The target is a SWIM-type domain-containing protein from a Candidatus Aenigmatarchaeota archaeon.

Target sequence: MLREINLKYNSRIMEKLSVEIVQKGKLLVELGKVSKDLDTEKRVYFSVEGEEEEHSVIFEKGNKEWKCDCKYNSLHNRLCSHIYACMLKEKLI

Starting nanobody, numbered sequentially rather than by an antibody scheme: QVQLVESGGALVQPGGSLRLSCAASGFTASDYSARWYRQAPGKEREWVAGMLRRSGITSYEDSVKGRFTISRDDARNTVYLQMNSLKPEDTAVYYCNVSRGSSYWGQGTQVTVSS

Backbone model:
């Protein structure tokens, strides 16, 4: 599982989100494709059903860091629709 | 009725091996991404291993890489965790989880690694 990408995604959410990421994230929530699997003192674990695969999303509560195992996030360090959907479900945006 | 039942937990010596099973009933396990979590005494439950439903790509928490292997037998509708080179720090209740929009958990199986 991915570790410790810091808070720089959060500072960019309002300025750099593509319309496509926002629309995909909203649809994932509307269709019930986001599951909060476990909410612990330190972390929240999510599963998100993407177009082809179900992805793991982790929120690290201590440093407010989000990570997803999809290629868009894990290889390219970009805020993906899966993370966006989890943020919406948690009402952080 | 959807159900996951873990089994295979035991008391083993350090360096030993165990295979945990997670038998699914009421649904087809291969339609879901599968994951194993564990909860050690006095700690919160933590992710250990995962397998994506379509690609079968596996991933592991750093402390178990090279020692643990998640796998699936579609004919038996069962997810496995092969645990080799077991250490005392692997002592925990191990939980199976499957998810695809909704998430299901087993009740756990105890693994104890002690000399």
């Amino acid at each position: 599982m991915l570790r410790e990408i810091n808070l720089k995604y959060n500072s960019r959410i309002m300025e750099k989100l593509s319309v496509e990421i926002v629309q995909k994230g909203k649809l994932l929530v509307e269709l019930g494709k986001v599951s909060k699997d476990l909410d612990t003192e330190k972390r929240v674990y999510f599963s998100v059903e993407g177009e082809e695969e179900e992805h793991s999303v982790i929120f690290e509560k201590g440093n407010k860091e989000w990570k997803c195992d999809c290629k868009y996030n894990s290889l390219h360090n970009r805020l993906c629709s899966h993370i966006y959907a989890c943020m919406l479900k948690e009402k952080l945006i | 009725q959807v159900q996951l039942v873990e089994s295979g937990g035991a008391l083993v010596q350090p360096g030993g091996s165990l295979r945990l099973s997670c038998a699914a009933s009421g649904f087809t396990a291969s339609d879901y991404s599968a994951r194993w979590y564990r909860q050690a005494p006095g700690k919160e439950r933590e992710w250990v291993a995962g397998m994506l439903r379509r690609s079968g790509i596996t991933s592991y928490e750093d402390s178990v890489k090279g020692r643990f292997t998640i796998s699936r037998d579609d004919a038996r509708n069962t997810v496995y965790l092969q645990m080799n080179s077991l250490k005392p720090e692997d002592t925990a209740v191990y939980y199976c989880n499957v998810s695809r929009g909704s998430s299901y958990w087993g009740q756990g199986t105890q693994v104890t690694v002690s000399s």

All structures and outcomes given here come from computation, not from measurement.

## Trial 1: positions 55 and 97

The binder is changed by Ser55 to Gly in CDR2 and Asn97 to Leu in CDR3, and the predicted result is impaired binding. Neither the variant nor the starting design can be placed reliably on the target, so contacts offer no explanation. The starting design remains the parent, the best design so far and the basis of the next trial.

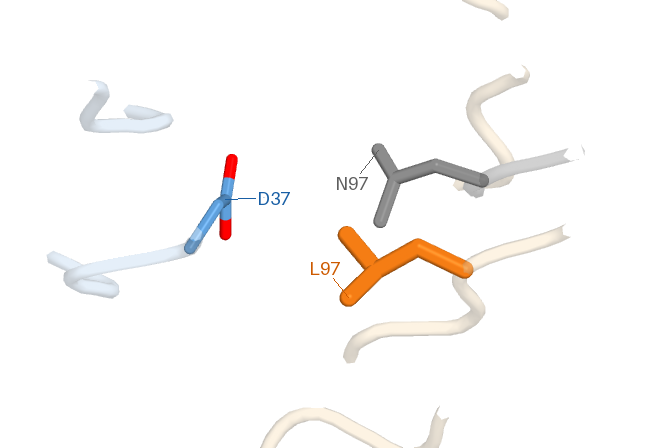
Asn97 to Leu beside target Asp37, with the old side chain in gray, the new one in orange and target residues in blue. Each close-up shows one of several predicted models, with close polar atoms joined by dashes; the text counts only contacts that most of the models share.

## Trial 2: positions 52 and 103

The predicted effect of Leu52 to Gln in CDR2 and Ser103 to Thr in CDR3 is favorable. A defined binding mode emerges, in which Gln52 rests against target Glu53, while Thr103 contacts target Asp37 and hydrogen bonds to it. Both side chains can donate hydrogen bonds, which plausibly suits these acidic surroundings, although their contributions cannot be separated. Both mutations are carried forward.

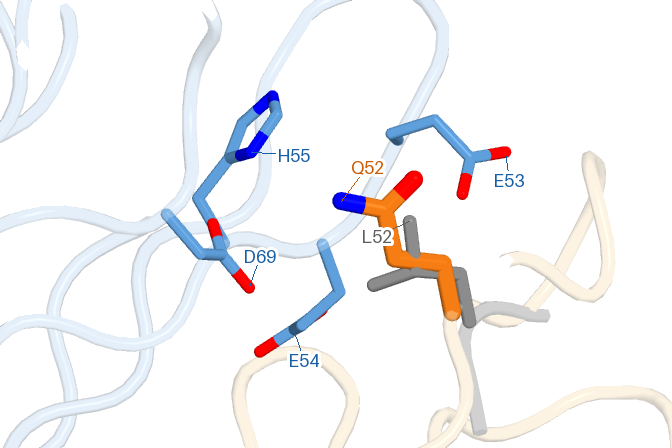
Leu52 to Gln, with target Glu53, Glu54, His55 and Asp69.

## Trial 3: position 97

With Asn97 to Arg in CDR3, the binder is expected to bind worse. Asn97 only grazes target Asp37, and with arginine the model no longer settles on a binding mode. A positive charge might seem suited to a nearby aspartate, but the long side chain may not fit here. Asn97 stays.

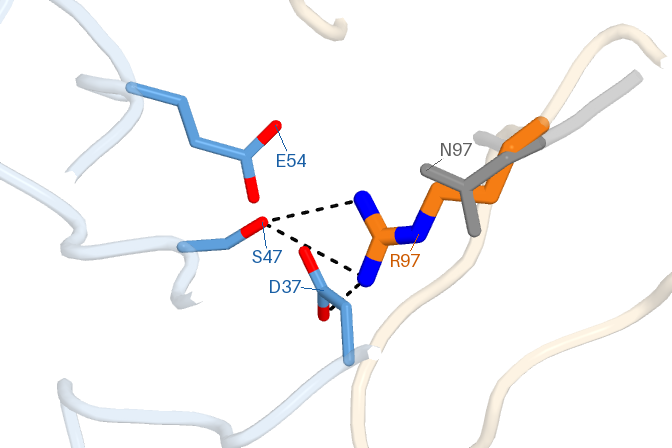
Asn97 to Arg, with target Asp37, Ser47 and Glu54.

## Trial 4: position 99

The Ser99 to Phe variant, altered in CDR3, is predicted to bind far more strongly. Ser99 hydrogen bonds to target Ser47 and Glu54, whereas the phenyl ring lies across these strand residues and Glu49. A broad ring can cover the carbon portions of polar side chains, which probably outweighs the lost hydrogen bonds.

Elsewhere, binder Trp47 meets target Ile58, Gln52 bonds to the backbone of target Asp69, and Arg53 forms a salt bridge with target Glu54. Binder Ser33, Arg35 and Glu44 give up links to target Glu54, Ser56 and Arg43, respectively. Phe99 joins the parent.

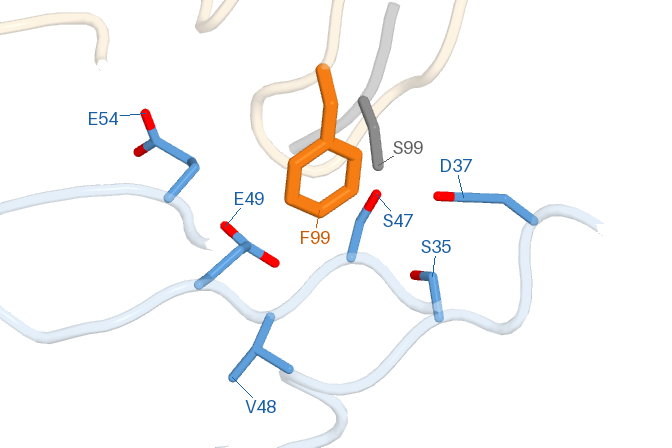
Ser99 to Phe, with target Ser35, Asp37, Ser47, Val48, Glu49 and Glu54.

## Trial 5: position 33

Computed binding strength for the Ser33 to Asn variant, altered in CDR1, is much lower than for the parent. Ser33 only brushes target Glu54, while asparagine presses against it and hydrogen bonds to its backbone. Binder Arg35 and Gln52 also gain hydrogen bonds. These added contacts do not explain the decline, and Ser33 is retained.

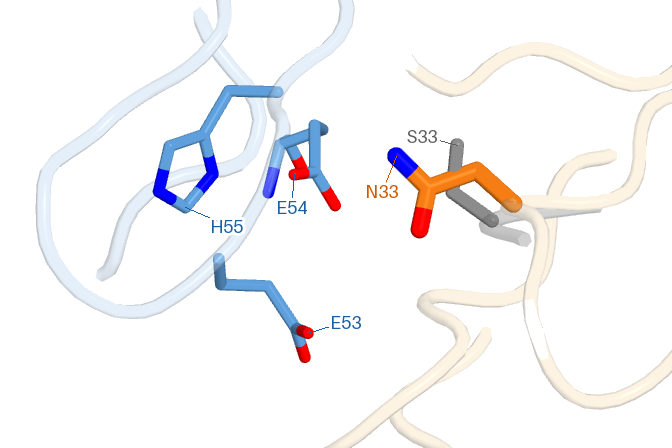
Ser33 to Asn, with target Glu53, Glu54 and His55.

## Trial 6: position 52

Carrying Gln52 to Pro in CDR2, the binder forms a modelled interaction far weaker than the parent's. Glutamine lies against target Glu53 and bonds to the Asp69 backbone, but proline makes only glancing contact with target Glu53, Glu54 and Asp69. Proline cannot donate a hydrogen bond and restricts the loop's shape, and either property could account for the loss. Gln52 is kept.

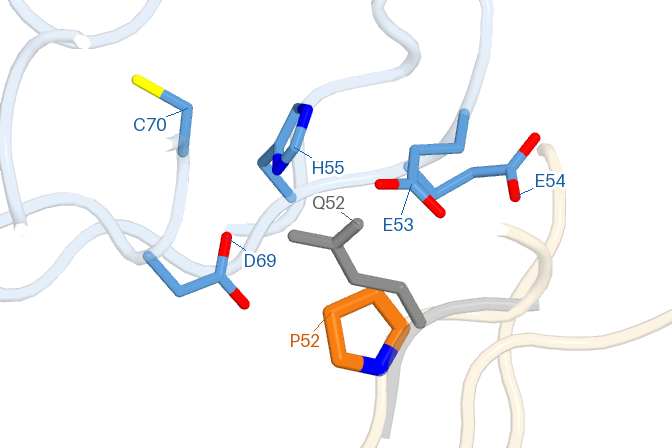
Gln52 to Pro, with target Glu53, Glu54, His55, Asp69 and Cys70.

## Trial 7: positions 54 and 101

The binder receives Arg54 to Ser in CDR2 and Gly101 to Asp in CDR3, and the prediction is an impairment of binding. Arg54 lies along target Glu52 and Glu53 and forms a salt bridge with Glu52. Serine loses that packing and charge pairing, though it keeps the main-chain bond to Glu53 and bonds to the Glu52 backbone. Binder Ser55 also loses a hydrogen bond to target Glu53.

Position 101 only skims target Glu49 in either form. Both mutations make the binder more negative near glutamates, so either may be responsible, and neither is adopted.

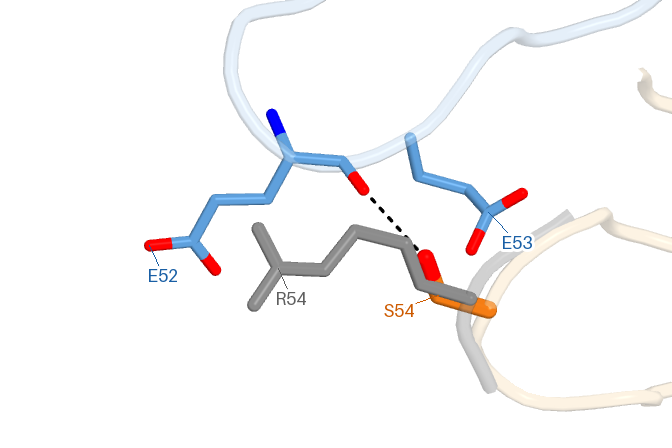
Arg54 to Ser, with target Glu52 and Glu53.

## Trial 8: position 57

The effect of Ile57 to Arg in CDR2 is computed to be favorable. Isoleucine scarcely reaches Lys71 in a target helix, whereas arginine hydrogen bonds to the backbone of target Asp69. Binder Glu44 regains its salt bridge with target Arg43, and Thr103 again bonds to target Asp37. A polar side chain may suit this charged neighborhood better than a hydrocarbon, though the gain need not come from the new bond itself. Arg57 enters the parent.

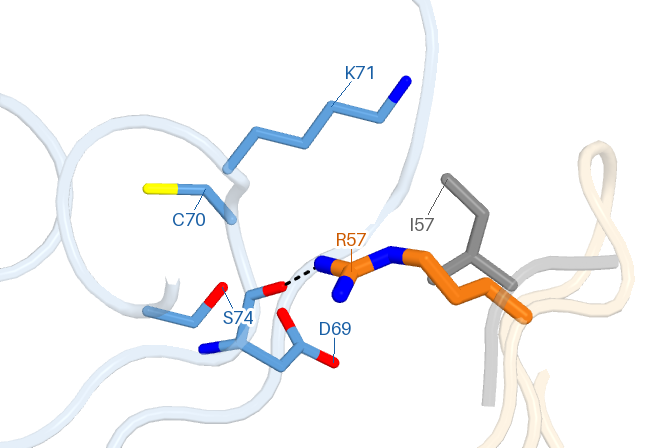
Ile57 to Arg, with target Asp69, Cys70, Lys71 and Ser74.

## Trial 9: positions 52 and 103

With Gln52 to Thr in CDR2 and Thr103 to Asn in CDR3, predicted binding is much worse. In the current parent, Gln52 hydrogen bonds to target His55 and to both the side chain and backbone of Asp69. The shorter threonine contacts and bonds to target Glu53 alone. Asn103 preserves the contacts with target Asp37 and adds a bond to Ser35.

Binder Arg35 and Arg57 gain salt bridges, but Trp47 and Arg53 lose contacts. The reduced reach at position 52 is a plausible cause, although the pairing leaves this unproven. Both mutations are discarded.

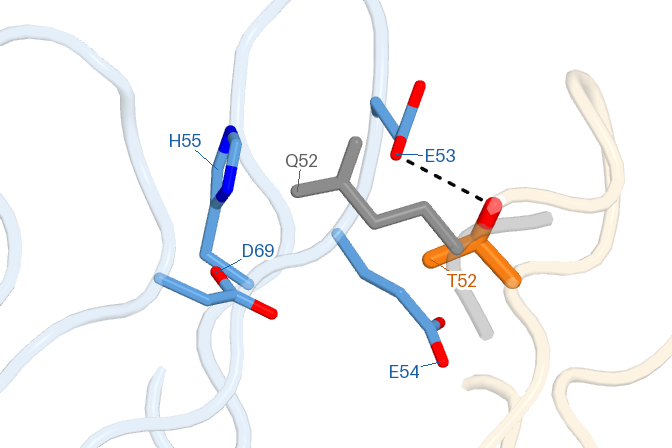
Gln52 to Thr, with target Glu53, Glu54, His55 and Asp69.

## Trial 10: position 52

The Gln52 to Trp variant is expected to bind far less strongly. Glutamine's links to target Glu53, His55 and Asp69 give way to a complex with no dependable arrangement. The bulky, rigid indole probably cannot reproduce the bonding of a slender, flexible amide. The parent is unchanged.

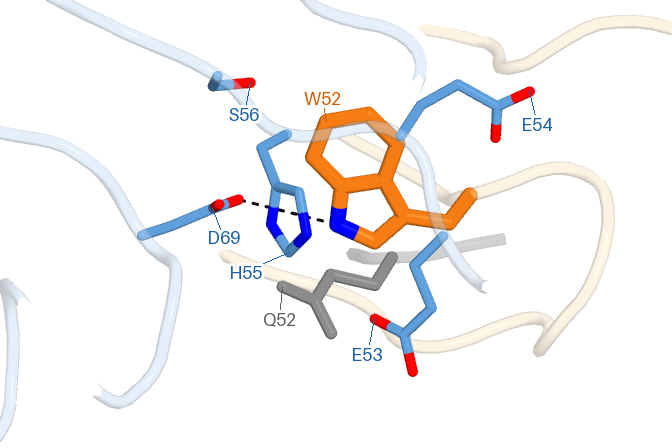
Gln52 to Trp, with target Glu53, Glu54, His55, Ser56 and Asp69.

## Trial 11: positions 54 and 57

For the variant combining Arg54 to Gly and Arg57 to Asp, both in CDR2, modelled binding strength falls far below the parent's. In the parent, Arg54 packs and hydrogen bonds along target Glu52 and Glu53, and Arg57 bonds to the target Asp69 backbone. The variant's position on the target is uncertain. Lost packing, a more flexible loop and reduced positive charge could all contribute, and this trial alone cannot apportion them. Both arginines stay.

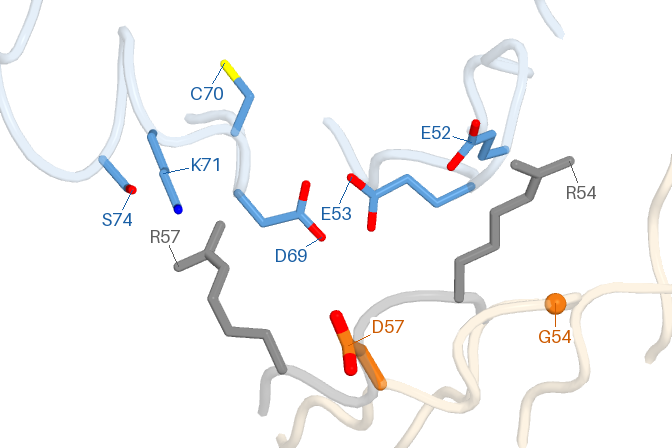
Arg54 to Gly and Arg57 to Asp, with target Glu52, Glu53, Asp69, Cys70, Lys71 and Ser74.

## Trial 12: positions 31 and 52

Carrying Asp31 to Ser in CDR1 and Gln52 to Pro in CDR2, the binder makes a much weaker predicted interaction than the parent. Position 31 has no persistent target contact before or after. Pro52 still leans on target Glu53 but lacks the bonds to His55 and Asp69, and binder Arg53 loses its main-chain bond to target Glu53. Proline alone was strongly unfavorable in trial 6, making it the likelier cause. Neither mutation is kept.

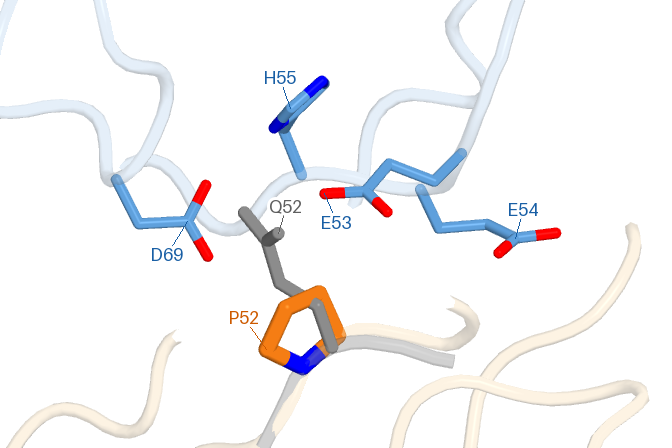
Gln52 to Pro, with target Glu53, Glu54, His55 and Asp69.

## Trial 13: position 35

The binder is changed by Arg35 to Asn in CDR1, and a large impairment of binding is predicted. Arg35 forms a salt bridge with target Asp37 and hydrogen bonds to target Ser47 and Ser56, all in strands. With asparagine, no reliable binding mode is found. The short, neutral amide presumably lacks the reach and charge to join these residues. Arg35 is retained.

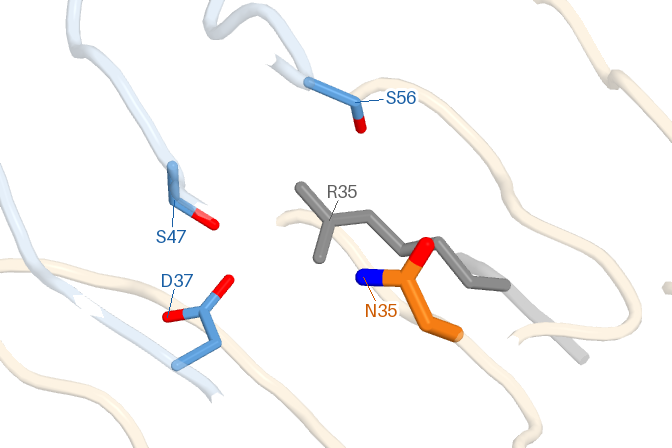
Arg35 to Asn, with target Asp37, Ser47 and Ser56.

## Trial 14: position 99

The computed effect of Phe99 to Leu in CDR3 is strongly detrimental. Phenylalanine covers target Ser35, Ser47, Glu49 and Glu54, while leucine reaches only Ser47 and Glu54. Binder Glu44 also loses its salt bridge with target Arg43, and Trp105 its packing against target Leu38. Together with trial 4, this suggests that the site rewards a broad, flat ring and that hydrophobicity alone is insufficient. Phe99 stays.

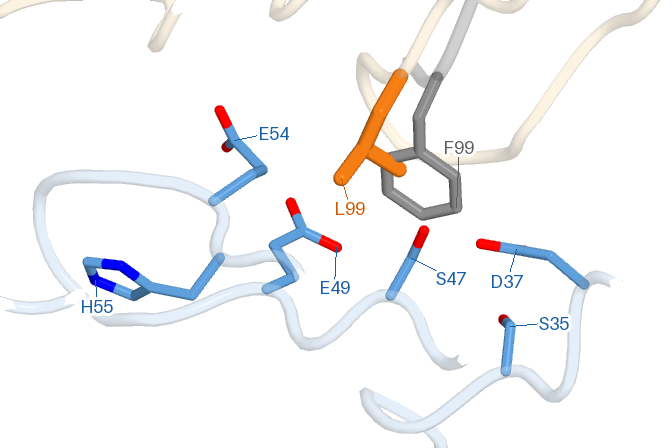
Phe99 to Leu, with target Ser35, Asp37, Ser47, Glu49, Glu54 and His55.

## Trial 15: position 103

With Thr103 to Gln in CDR3, the binder ends up binding worse in the model. Glutamine keeps a hydrogen bond to target Asp37 and adds one to Ser47, but lacks threonine's close packing against Asp37. In the framework, binder Asp62 gains a salt bridge with target Lys67, while Tyr37 loses contact with target Tyr45 and Glu44 loses bonds to target Thr40 and Lys42. The longer side chain may shift how the nanobody sits. Thr103 is kept.

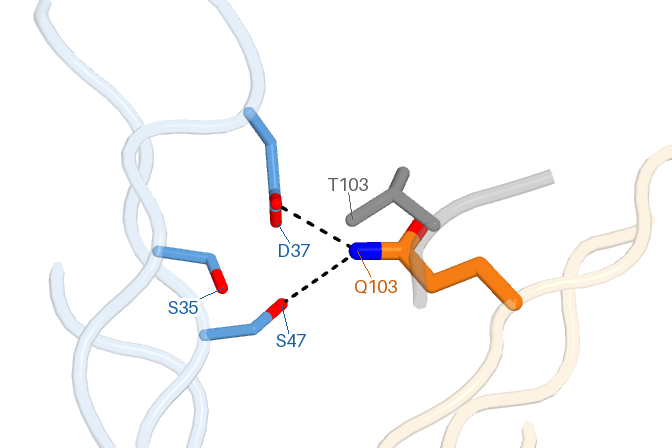
Thr103 to Gln, with target Ser35, Asp37 and Ser47.

## Trial 16: position 53

The Arg53 to Leu variant, altered in CDR2, is predicted to bind much less strongly. The main-chain hydrogen bond to target Glu53 survives, but the packing and salt bridge with target Glu54 disappear. Leucine cannot pair with a carboxylate, so the loss most likely reflects arginine's charge and length. Arg53 remains.

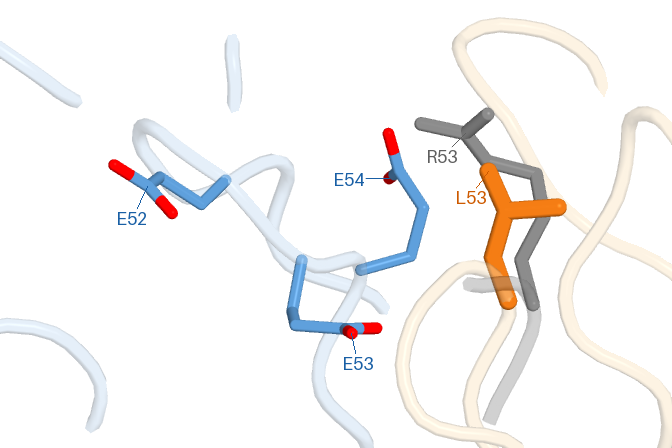
Arg53 to Leu, with target Glu52, Glu53 and Glu54.

## Trial 17: position 57

Predicted binding strength for the Arg57 to Asp variant, altered in CDR2, is about level with the parent's. The hydrogen bond to the target Asp69 backbone is lost, and aspartate makes only marginal contact with target Lys71. Neither that bond nor a positive charge therefore seems essential, and the gain in trial 8 may owe more to replacing isoleucine with a polar residue. The result also implicates Arg54 to Gly, alone or in combination, in the decline in trial 11. The parent keeps Arg57.

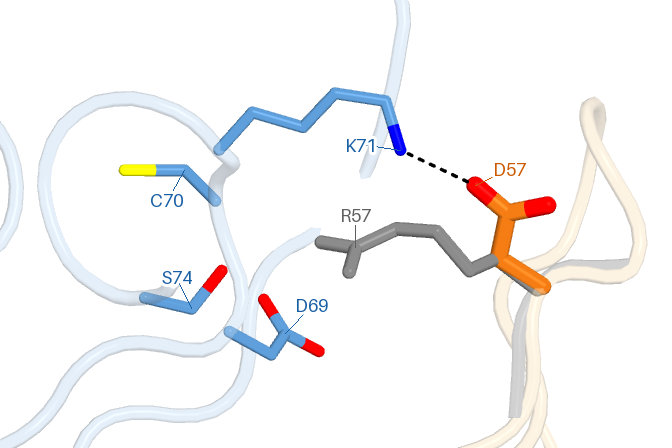
Arg57 to Asp, with target Asp69, Cys70, Lys71 and Ser74.

## Final design and target preferences

The best design is the one reached in trial 8, carrying Leu52 to Gln, Ile57 to Arg, Ser99 to Phe and Ser103 to Thr. It has a confidently modelled interface and is predicted to bind far better than the starting nanobody.

Final sequence: QVQLVESGGALVQPGGSLRLSCAASGFTASDYSARWYRQAPGKEREWVAGMQRRSGRTSYEDSVKGRFTISRDDARNTVYLQMNSLKPEDTAVYYCNVFRGSTYWGQGTQVTVSS

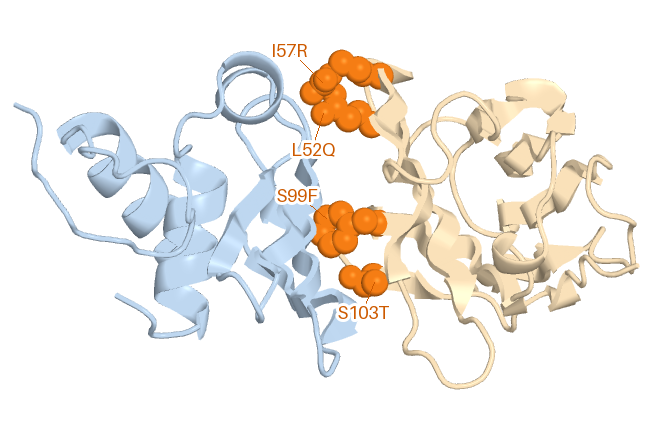
The final complex, with the target in pale blue, the binder in pale orange and side chains that differ from the start as orange spheres.

On the target's strands, the predictions favor a broad aromatic ring at binder position 99, a long cationic side chain at 35 to join target Asp37, Ser47 and Ser56, and a compact hydroxyl residue at 103 against Asp37. In CDR2, they favor glutamine at 52 to reach target His55 and Asp69, arginine at 53 to pair with target Glu54 and, less certainly, arginine at 54 along target Glu52 and Glu53. Position 57 accepts either charge.

The framework completes the modelled interface, although its contact residues were not varied. Binder Tyr37, Arg45, Trp47 and Trp105 pack against the patch formed by target Leu38, Tyr45 and Ile58, while binder Glu44 and Glu46 pair with target Arg43.

The predictions argue against proline or tryptophan at binder position 52, asparagine at 33 or 35, leucine at 53 or 99, arginine at 97 and glutamine at 103. They favor side chains whose shape and reach fit the site over those that merely add hydrogen bonds.